Q: The target is a STAS/SEC14 domain-containing protein from Ignavibacteria: MSYNINYTDEFEYVKAVINGKWPENSAEMHKSILASCKGHAIPKLLIDVEGLEDNPTPLQDFNTIKLMQKLGYEKIHKIAVYDKLKNKNANDIFEGLAFNTNLKMRFFYNEQDALNFLLNK

The starting minibinder is: SNAYGPITVEEVFELVAMLVRTLKGKGKTAKEIMDFVREVQAEPQGVGVKLTDKDLKNIEDMSRKIIAAN

A model of the two together, with the target as the first chain:
């Protein structure tokens, strides 16, 4: 596998730390992350992608968004993606492609900001 | 990617339209946006969708209309 994920159950949210390379096919990755919320009545996710090399292409992002909708990610209450600032332009593309979805997902470049989004209204 | 079969021509138009709107909203210039559109068009063709010269022209025309809109 080109990546690995380490999960931590923080009780109010699940933290997933991903290291390695973005897989060309991300279905297994996204299924694993979704399954990590099993047992949470109000699932919240902090996904740390700082350790992933390279950025997905716009086509890969387009396909990933459709996959996430199909898998049921729109039912997750909040998703915070924590990344390096150097990736902001690429992440802005993902956000733009996800504009018309019901994904409750935001990108952050500071862990405290991500936690504030997940835990505060 | 592999969640479904090859991207359709209609989906390429959708992808490009969303990209152009995103980049415009981020303050990119018309040149920057059109350079990026040309890069993205090559990728869909590489994954098994065939775009005619007319499709490519129509995508550029659509992109320029979005850039020019108020």
């Amino acid at each position: 596998m080109s990546y690995n994920i380490n999960y931590t159950d923080e009780f109010e949210y699940v933290k997933a730390v991903i290291n390695g390379k973005w897989p060309e096919n991300s279905a297994e990755m996204h299924k694993s992350i979704l399954a990590s919320c099993k047992g949470h009545a109000i699932p919240k996710l902090l996904i740390d992608v700082e350790g992933l090399e390279d950025n997905p292409t716009p086509l890969q992002d387009f396909n990933t968004i459709k996959l996430m909708q199909k898998l049921g990610y729109e039912k997750i209450h909040k998703i915070a993606v924590y990344d390096k600032l150097k990736n902001k332009n690429a992440n802005d593309i993902f956000e733009g492609l996800a504009f018309n979805t019901n994904l409750k997902m935001r990108f952050f470049y500071n862990e405290q900001d991500a936690l504030n989004f997940l835990l505060n209204k | 990617s592999n969640a479904y079969g090859p991207i359709t021509v209609e989906e390429v138009f959708e992808l490009v339209a969303m990209l152009v709107r995103t980049l415009k909203g981020k303050g990119k210039t018309a040149k920057e946006i059109m350079d990026f559109v040309r890069e993205v068009q090559a990728e869909p063709q590489g994954v098994g969708v065939k775009l005619t010269d007319k499709d490519l022209k129509n995508i550029e025309d659509m992109s320029r209309k979005i850039i020019a809109a108020n």

A: All structures and outcomes here are computed rather than measured, and real binding may differ.

Q: The first step is L23F. Leu23, in the binder's first helix, has no steady target contact. Is the mutation likely to make the binder stickier?

A: No, likely far less sticky. Phe23 reaches the target's Ile93, but the bulky ring may disturb the surrounding packing. Leucine stays.

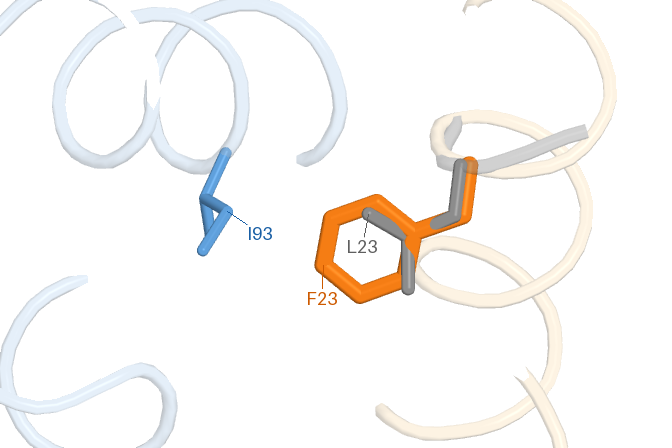
L23F beside the target's Ile93, with the old side chain gray, the new one orange and the target blue. Here and below, any dashes link polar atoms that lie close in one sampled model; the text goes by what most predictions agree on, which may be fewer bonds.

Q: The binder's Val40, in the second helix, packs against the target's Pro58. How would V40S change the interaction?

A: It is predicted to weaken it. Serine loses that contact, probably being too small and polar to cover a proline ring. Valine stays.

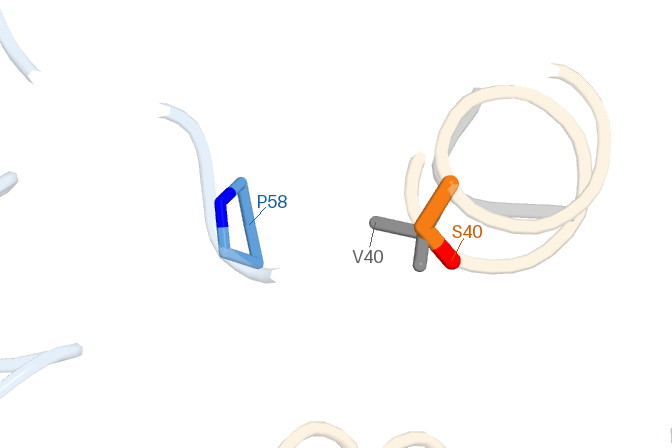
V40S with the target's Pro58.

Q: Glu11, in the binder's first helix, rests on the target's Phe62 and forms a salt bridge with Lys66. Does E11A do anything to binding?

A: Yes, predicted binding weakens, so glutamate stays. Alanine still meets Phe62, but losing the charge pair is the likely cost. The binder's Ile7 also leaves Phe62, while its Ala3 gains the target's Asn25.

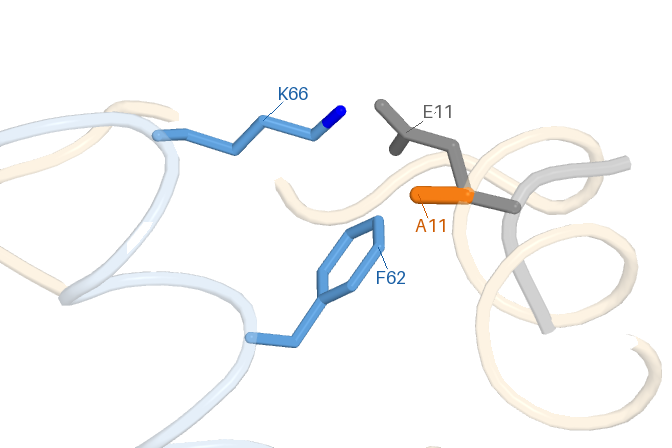
E11A with the target's Phe62 and Lys66.

Q: Thr22, on the same helix, sits against the target's Gly96. Should I order T22E, or would it bind worse than the running best?

A: Expect far worse binding, and keep threonine. Glutamate only grazes the target's Asp92, Ile93 and Gly96, and the binder's Val40 loses Pro58. A long acid probably suits neither the close approach to glycine nor the nearby aspartate.

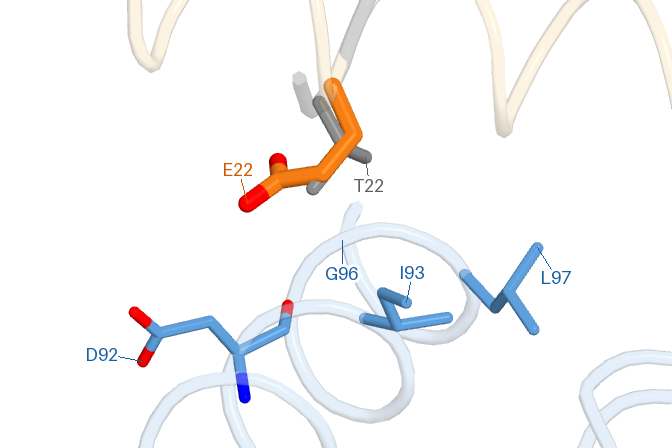
T22E with the target's Asp92, Ile93, Gly96 and Leu97.

Q: The binder's Val47, in the second helix, just brushes the target's Leu59. Is V47F an improvement or a regression?

A: A large predicted regression, so valine stays. The binder can no longer be placed reliably, which leaves no contacts to explain why.

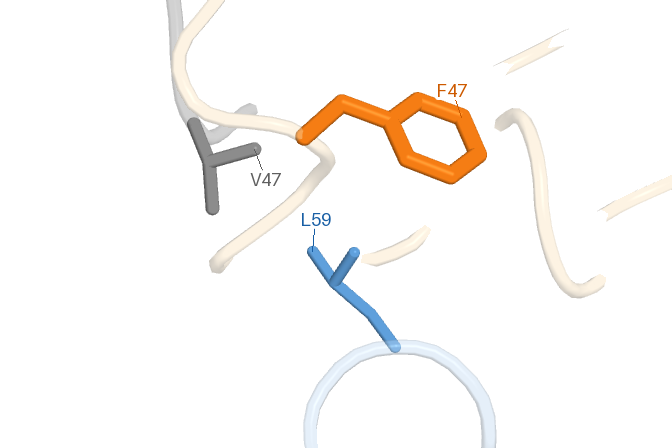
V47F with the target's Leu59.

Q: Ile7, in the binder's opening loop, lies against the target's Leu59 and Phe62. Does I7L weaken or strengthen binding?

A: It weakens predicted binding, and isoleucine stays. Leucine touches the same residues, so the contacts don't account for the drop.

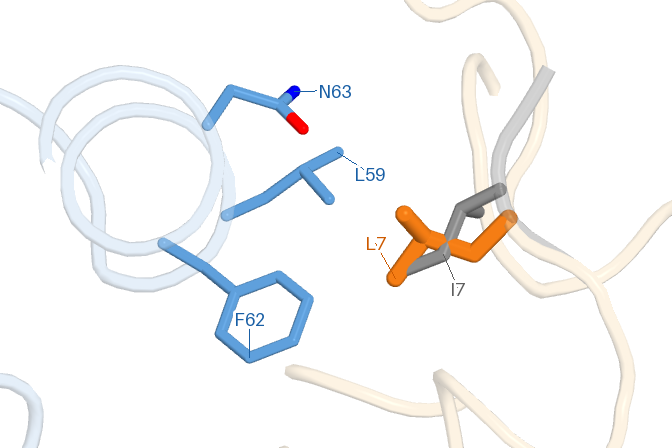
I7L with the target's Leu59, Phe62 and Asn63.

Q: Lys26, in the binder's first helix, packs on and forms a salt bridge with the target's Asp92, near the like-charged Lys88. Is K26M likely to make the binder stickier?

A: Yes, likely stickier, and it becomes the running best. Methionine packs against the target's Asn89, Asp92 and Ile93. Broader packing and relief from repulsion seem to outweigh losing both the salt bridge and the contact of the binder's Val40 with Pro58.

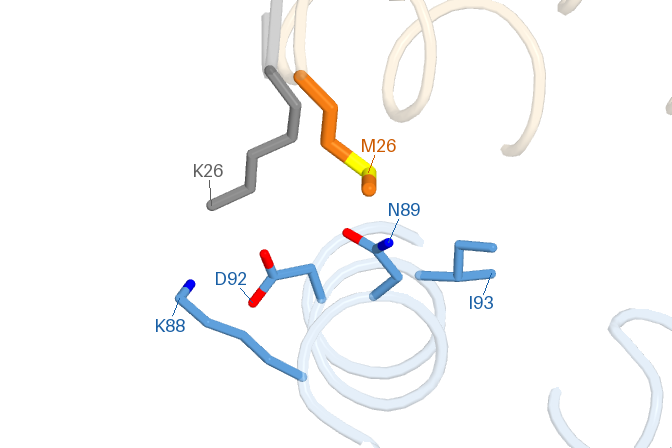
K26M with the target's Lys88, Asn89, Asp92 and Ile93.

Q: The binder's Ile7 now rests on the target's Leu59, and Phe36, in its second helix, on Ile93. How would I7M with F36H change the interaction?

A: They are predicted to strengthen it, and both carry forward. Met7 covers the target's Leu59 and Phe62, while His36 scarcely reaches Ile93. Methionine's flexible reach may help, but neither mutation can be credited alone.

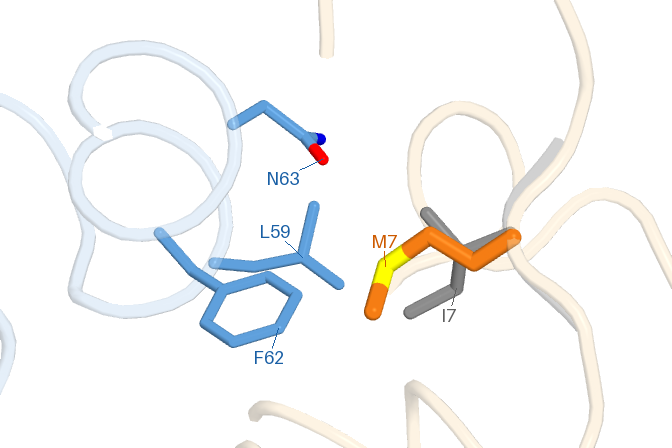
I7M with the target's Leu59, Phe62 and Asn63.

Q: The binder's Ala3, in the opening loop, has no steady partner, and Met18, in the first helix, packs on the target's Leu97. Do A3L and M18T together affect binding?

A: Yes, they weaken it in the prediction, and neither is kept. Leu3 gains the target's Ala27 and Thr18 still meets Leu97, but the binder's Leu15 loses Leu97. Thinner cover there may be the cost, though either mutation could be responsible.

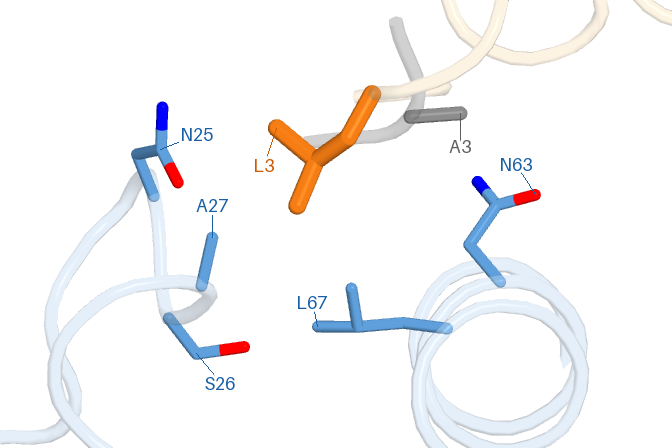
A3L with the target's Asn25, Ser26, Ala27, Asn63 and Leu67.

Q: Leu19, in the binder's first helix, packs against the target's Pro58. If I order L19F, would it bind better or worse than the running best?

A: Far worse, by prediction, so leucine stays. No dependable binding arrangement emerges. The ring may be too large for the space, but that is a guess.

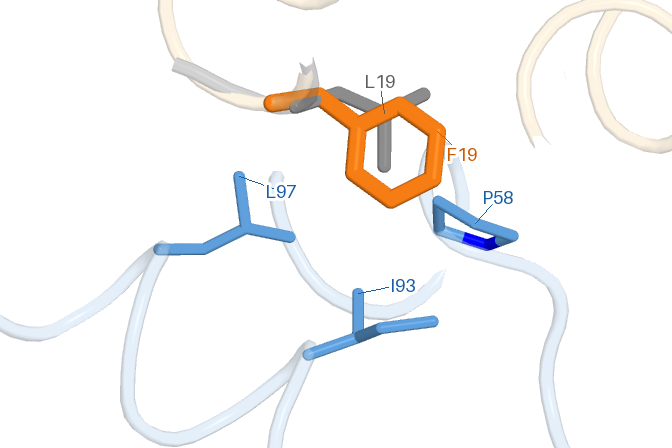
L19F with the target's Pro58, Ile93 and Leu97.

Q: The binder's Met26 lies across the target's Asn89, Asp92 and Ile93. Is M26N an improvement or a regression?

A: A large computed regression, so methionine stays. Asparagine only skims Asp92, and the binder's Lys28 loses its hydrogen bond to Asn89. Lysine and methionine both fare better, suggesting that this position needs length.

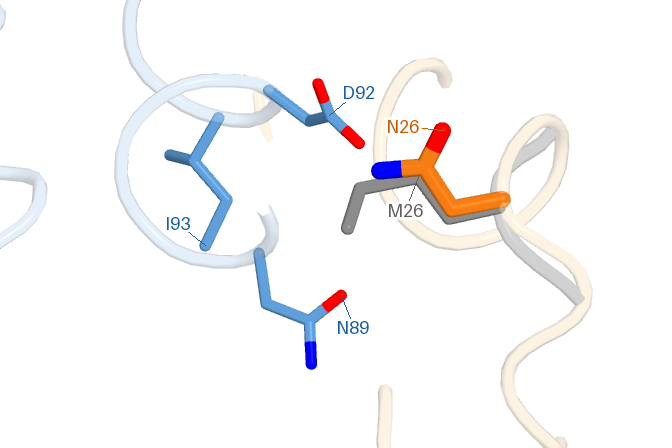
M26N with the target's Asn89, Asp92 and Ile93.

Q: Tyr4, in the binder's opening loop, lightly touches the target's Leu67 and Lys70. Does Y4F weaken or strengthen binding?

A: Neither; predicted binding holds about steady, and tyrosine stays. Phenylalanine packs on the target's Lys66, Leu67 and Lys70 without a clear benefit. The hydroxyl seems dispensable.

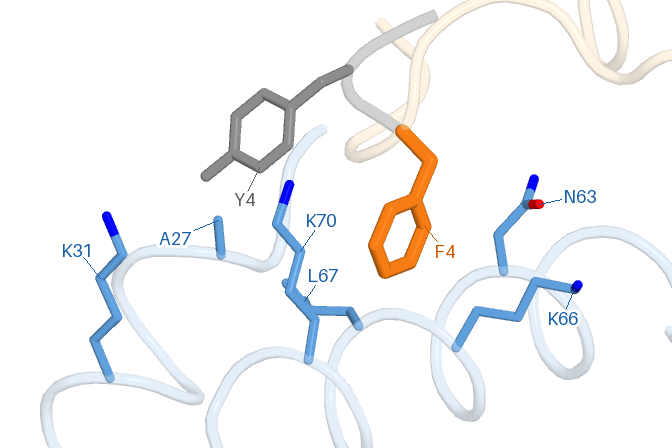
Y4F with the target's Ala27, Lys31, Asn63, Lys66, Leu67 and Lys70.

Q: In the binder's first helix, Glu14 meets the target's Phe62 and pairs with Lys66, while Leu15 packs on Leu59, Phe62 and Leu97. Is E14D with L15G likely to make it stickier?

A: No, likely far less sticky, and both are dropped. Asp14 keeps Phe62 but loses the salt bridge, and Gly15 hardly touches Leu59 or Phe62. The binder's Met18 gains Phe62, but its Lys28 loses Asn89 and its Glu43 loses Leu59. Glycine probably leaves a hydrophobic gap and loosens the helix, though the two effects can't be separated.

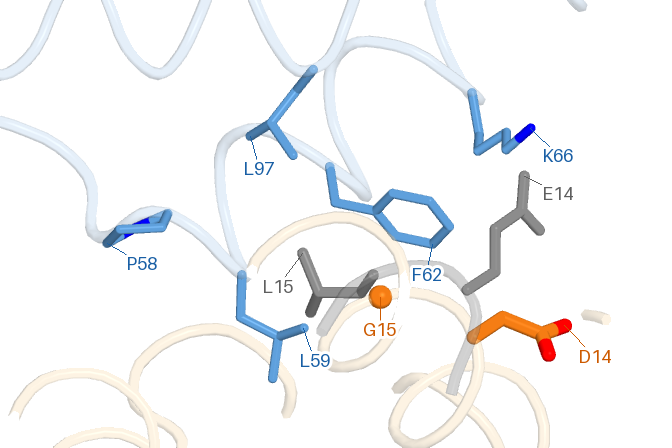
L15G and E14D with the target's Pro58, Leu59, Phe62, Lys66 and Leu97.

Q: The binder's Leu23 now packs on the target's Ile93. How would L23F change the interaction in this setting?

A: It is expected to weaken it greatly, so leucine stays. This time the binder's placement is uncertain. Both results suggest too little room for a ring.

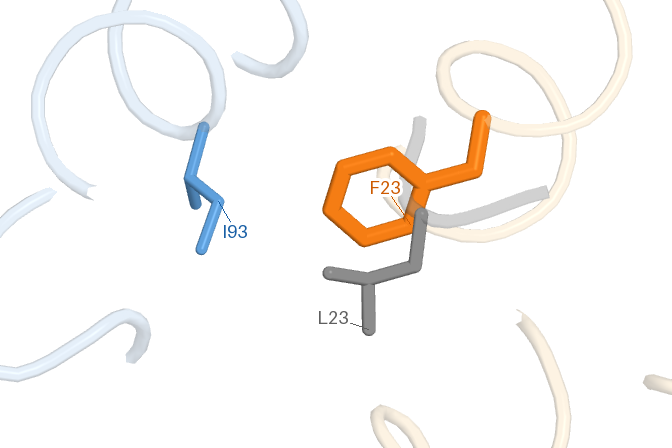
L23F with the target's Ile93.

Q: Pro44, in the binder's second helix, makes no steady target contact. Does P44A do anything to binding?

A: Yes, it strengthens predicted binding and joins the running best. Alanine merely brushes the target's Leu59, which explains little. Removing proline may steady the helix beside the binder's Glu43, which contacts the target's Thr57 and Leu59.

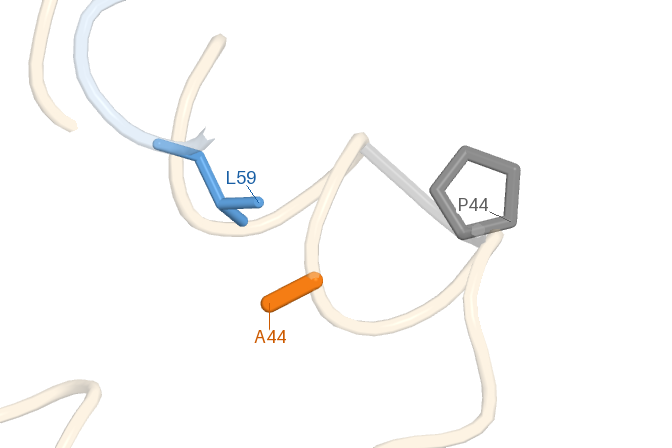
P44A with the target's Leu59, the old binder laid onto the new pose.

Q: The binder's Leu19 packs on the target's Pro58, and its loop residue Lys28 hydrogen-bonds to Asn89. Should I order L19V with K28L, or would it bind worse than the running best?

A: Predicted binding is far worse, so neither is kept. Val19 only grazes the target's Pro58 and Leu97, and Leu28 has no steady contact. Shorter reach and the lost hydrogen bond could each contribute.

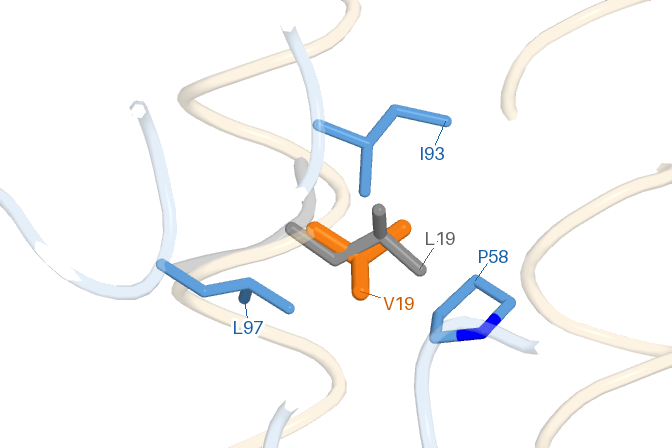
L19V with the target's Pro58, Ile93 and Leu97.

Q: Which design is best overall?

A: The one carrying I7M, K26M, F36H and P44A, with a confidently modelled interface and far better predicted binding than the start: SNAYGPMTVEEVFELVAMLVRTLKGMGKTAKEIMDHVREVQAEAQGVGVKLTDKDLKNIEDMSRKIIAAN

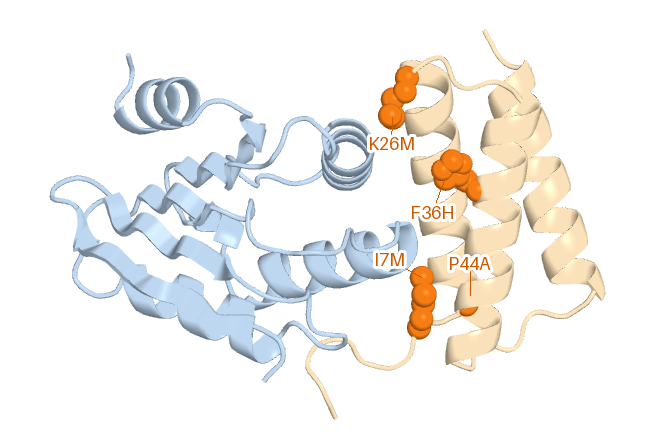
The final complex, with the target pale blue, the binder pale orange and side chains that differ from the start as orange spheres.

Q: What does this target want from a binder?

A: The predictions favor flexible or medium-sized nonpolar side chains over its hydrophobic surface. The binder's Met7, Leu15, Met18 and Leu19 together cover the target's Pro58, Leu59, Phe62 and Leu97. Leu23 and the long, uncharged Met26 meet the target's Ile93, and compact Thr22 fits against its Gly96.

Around that core, they favor keeping the binder's Glu11 and Glu14 against the target's Phe62, near Lys66, along with hydrogen bonds from Lys28 to the target's Asn89 and from Glu43 to its Thr57. On the binder, position 4 accepts tyrosine or phenylalanine, and position 44 prefers alanine to proline.

They disfavor phenylalanine at binder positions 19, 23 and 47, glutamate at 22, leucine at 7, alanine at 11, and short polar residues at 26 and 40. Shrinking 14, 15, 18 or 19 also looks risky, though that evidence comes only from paired mutations.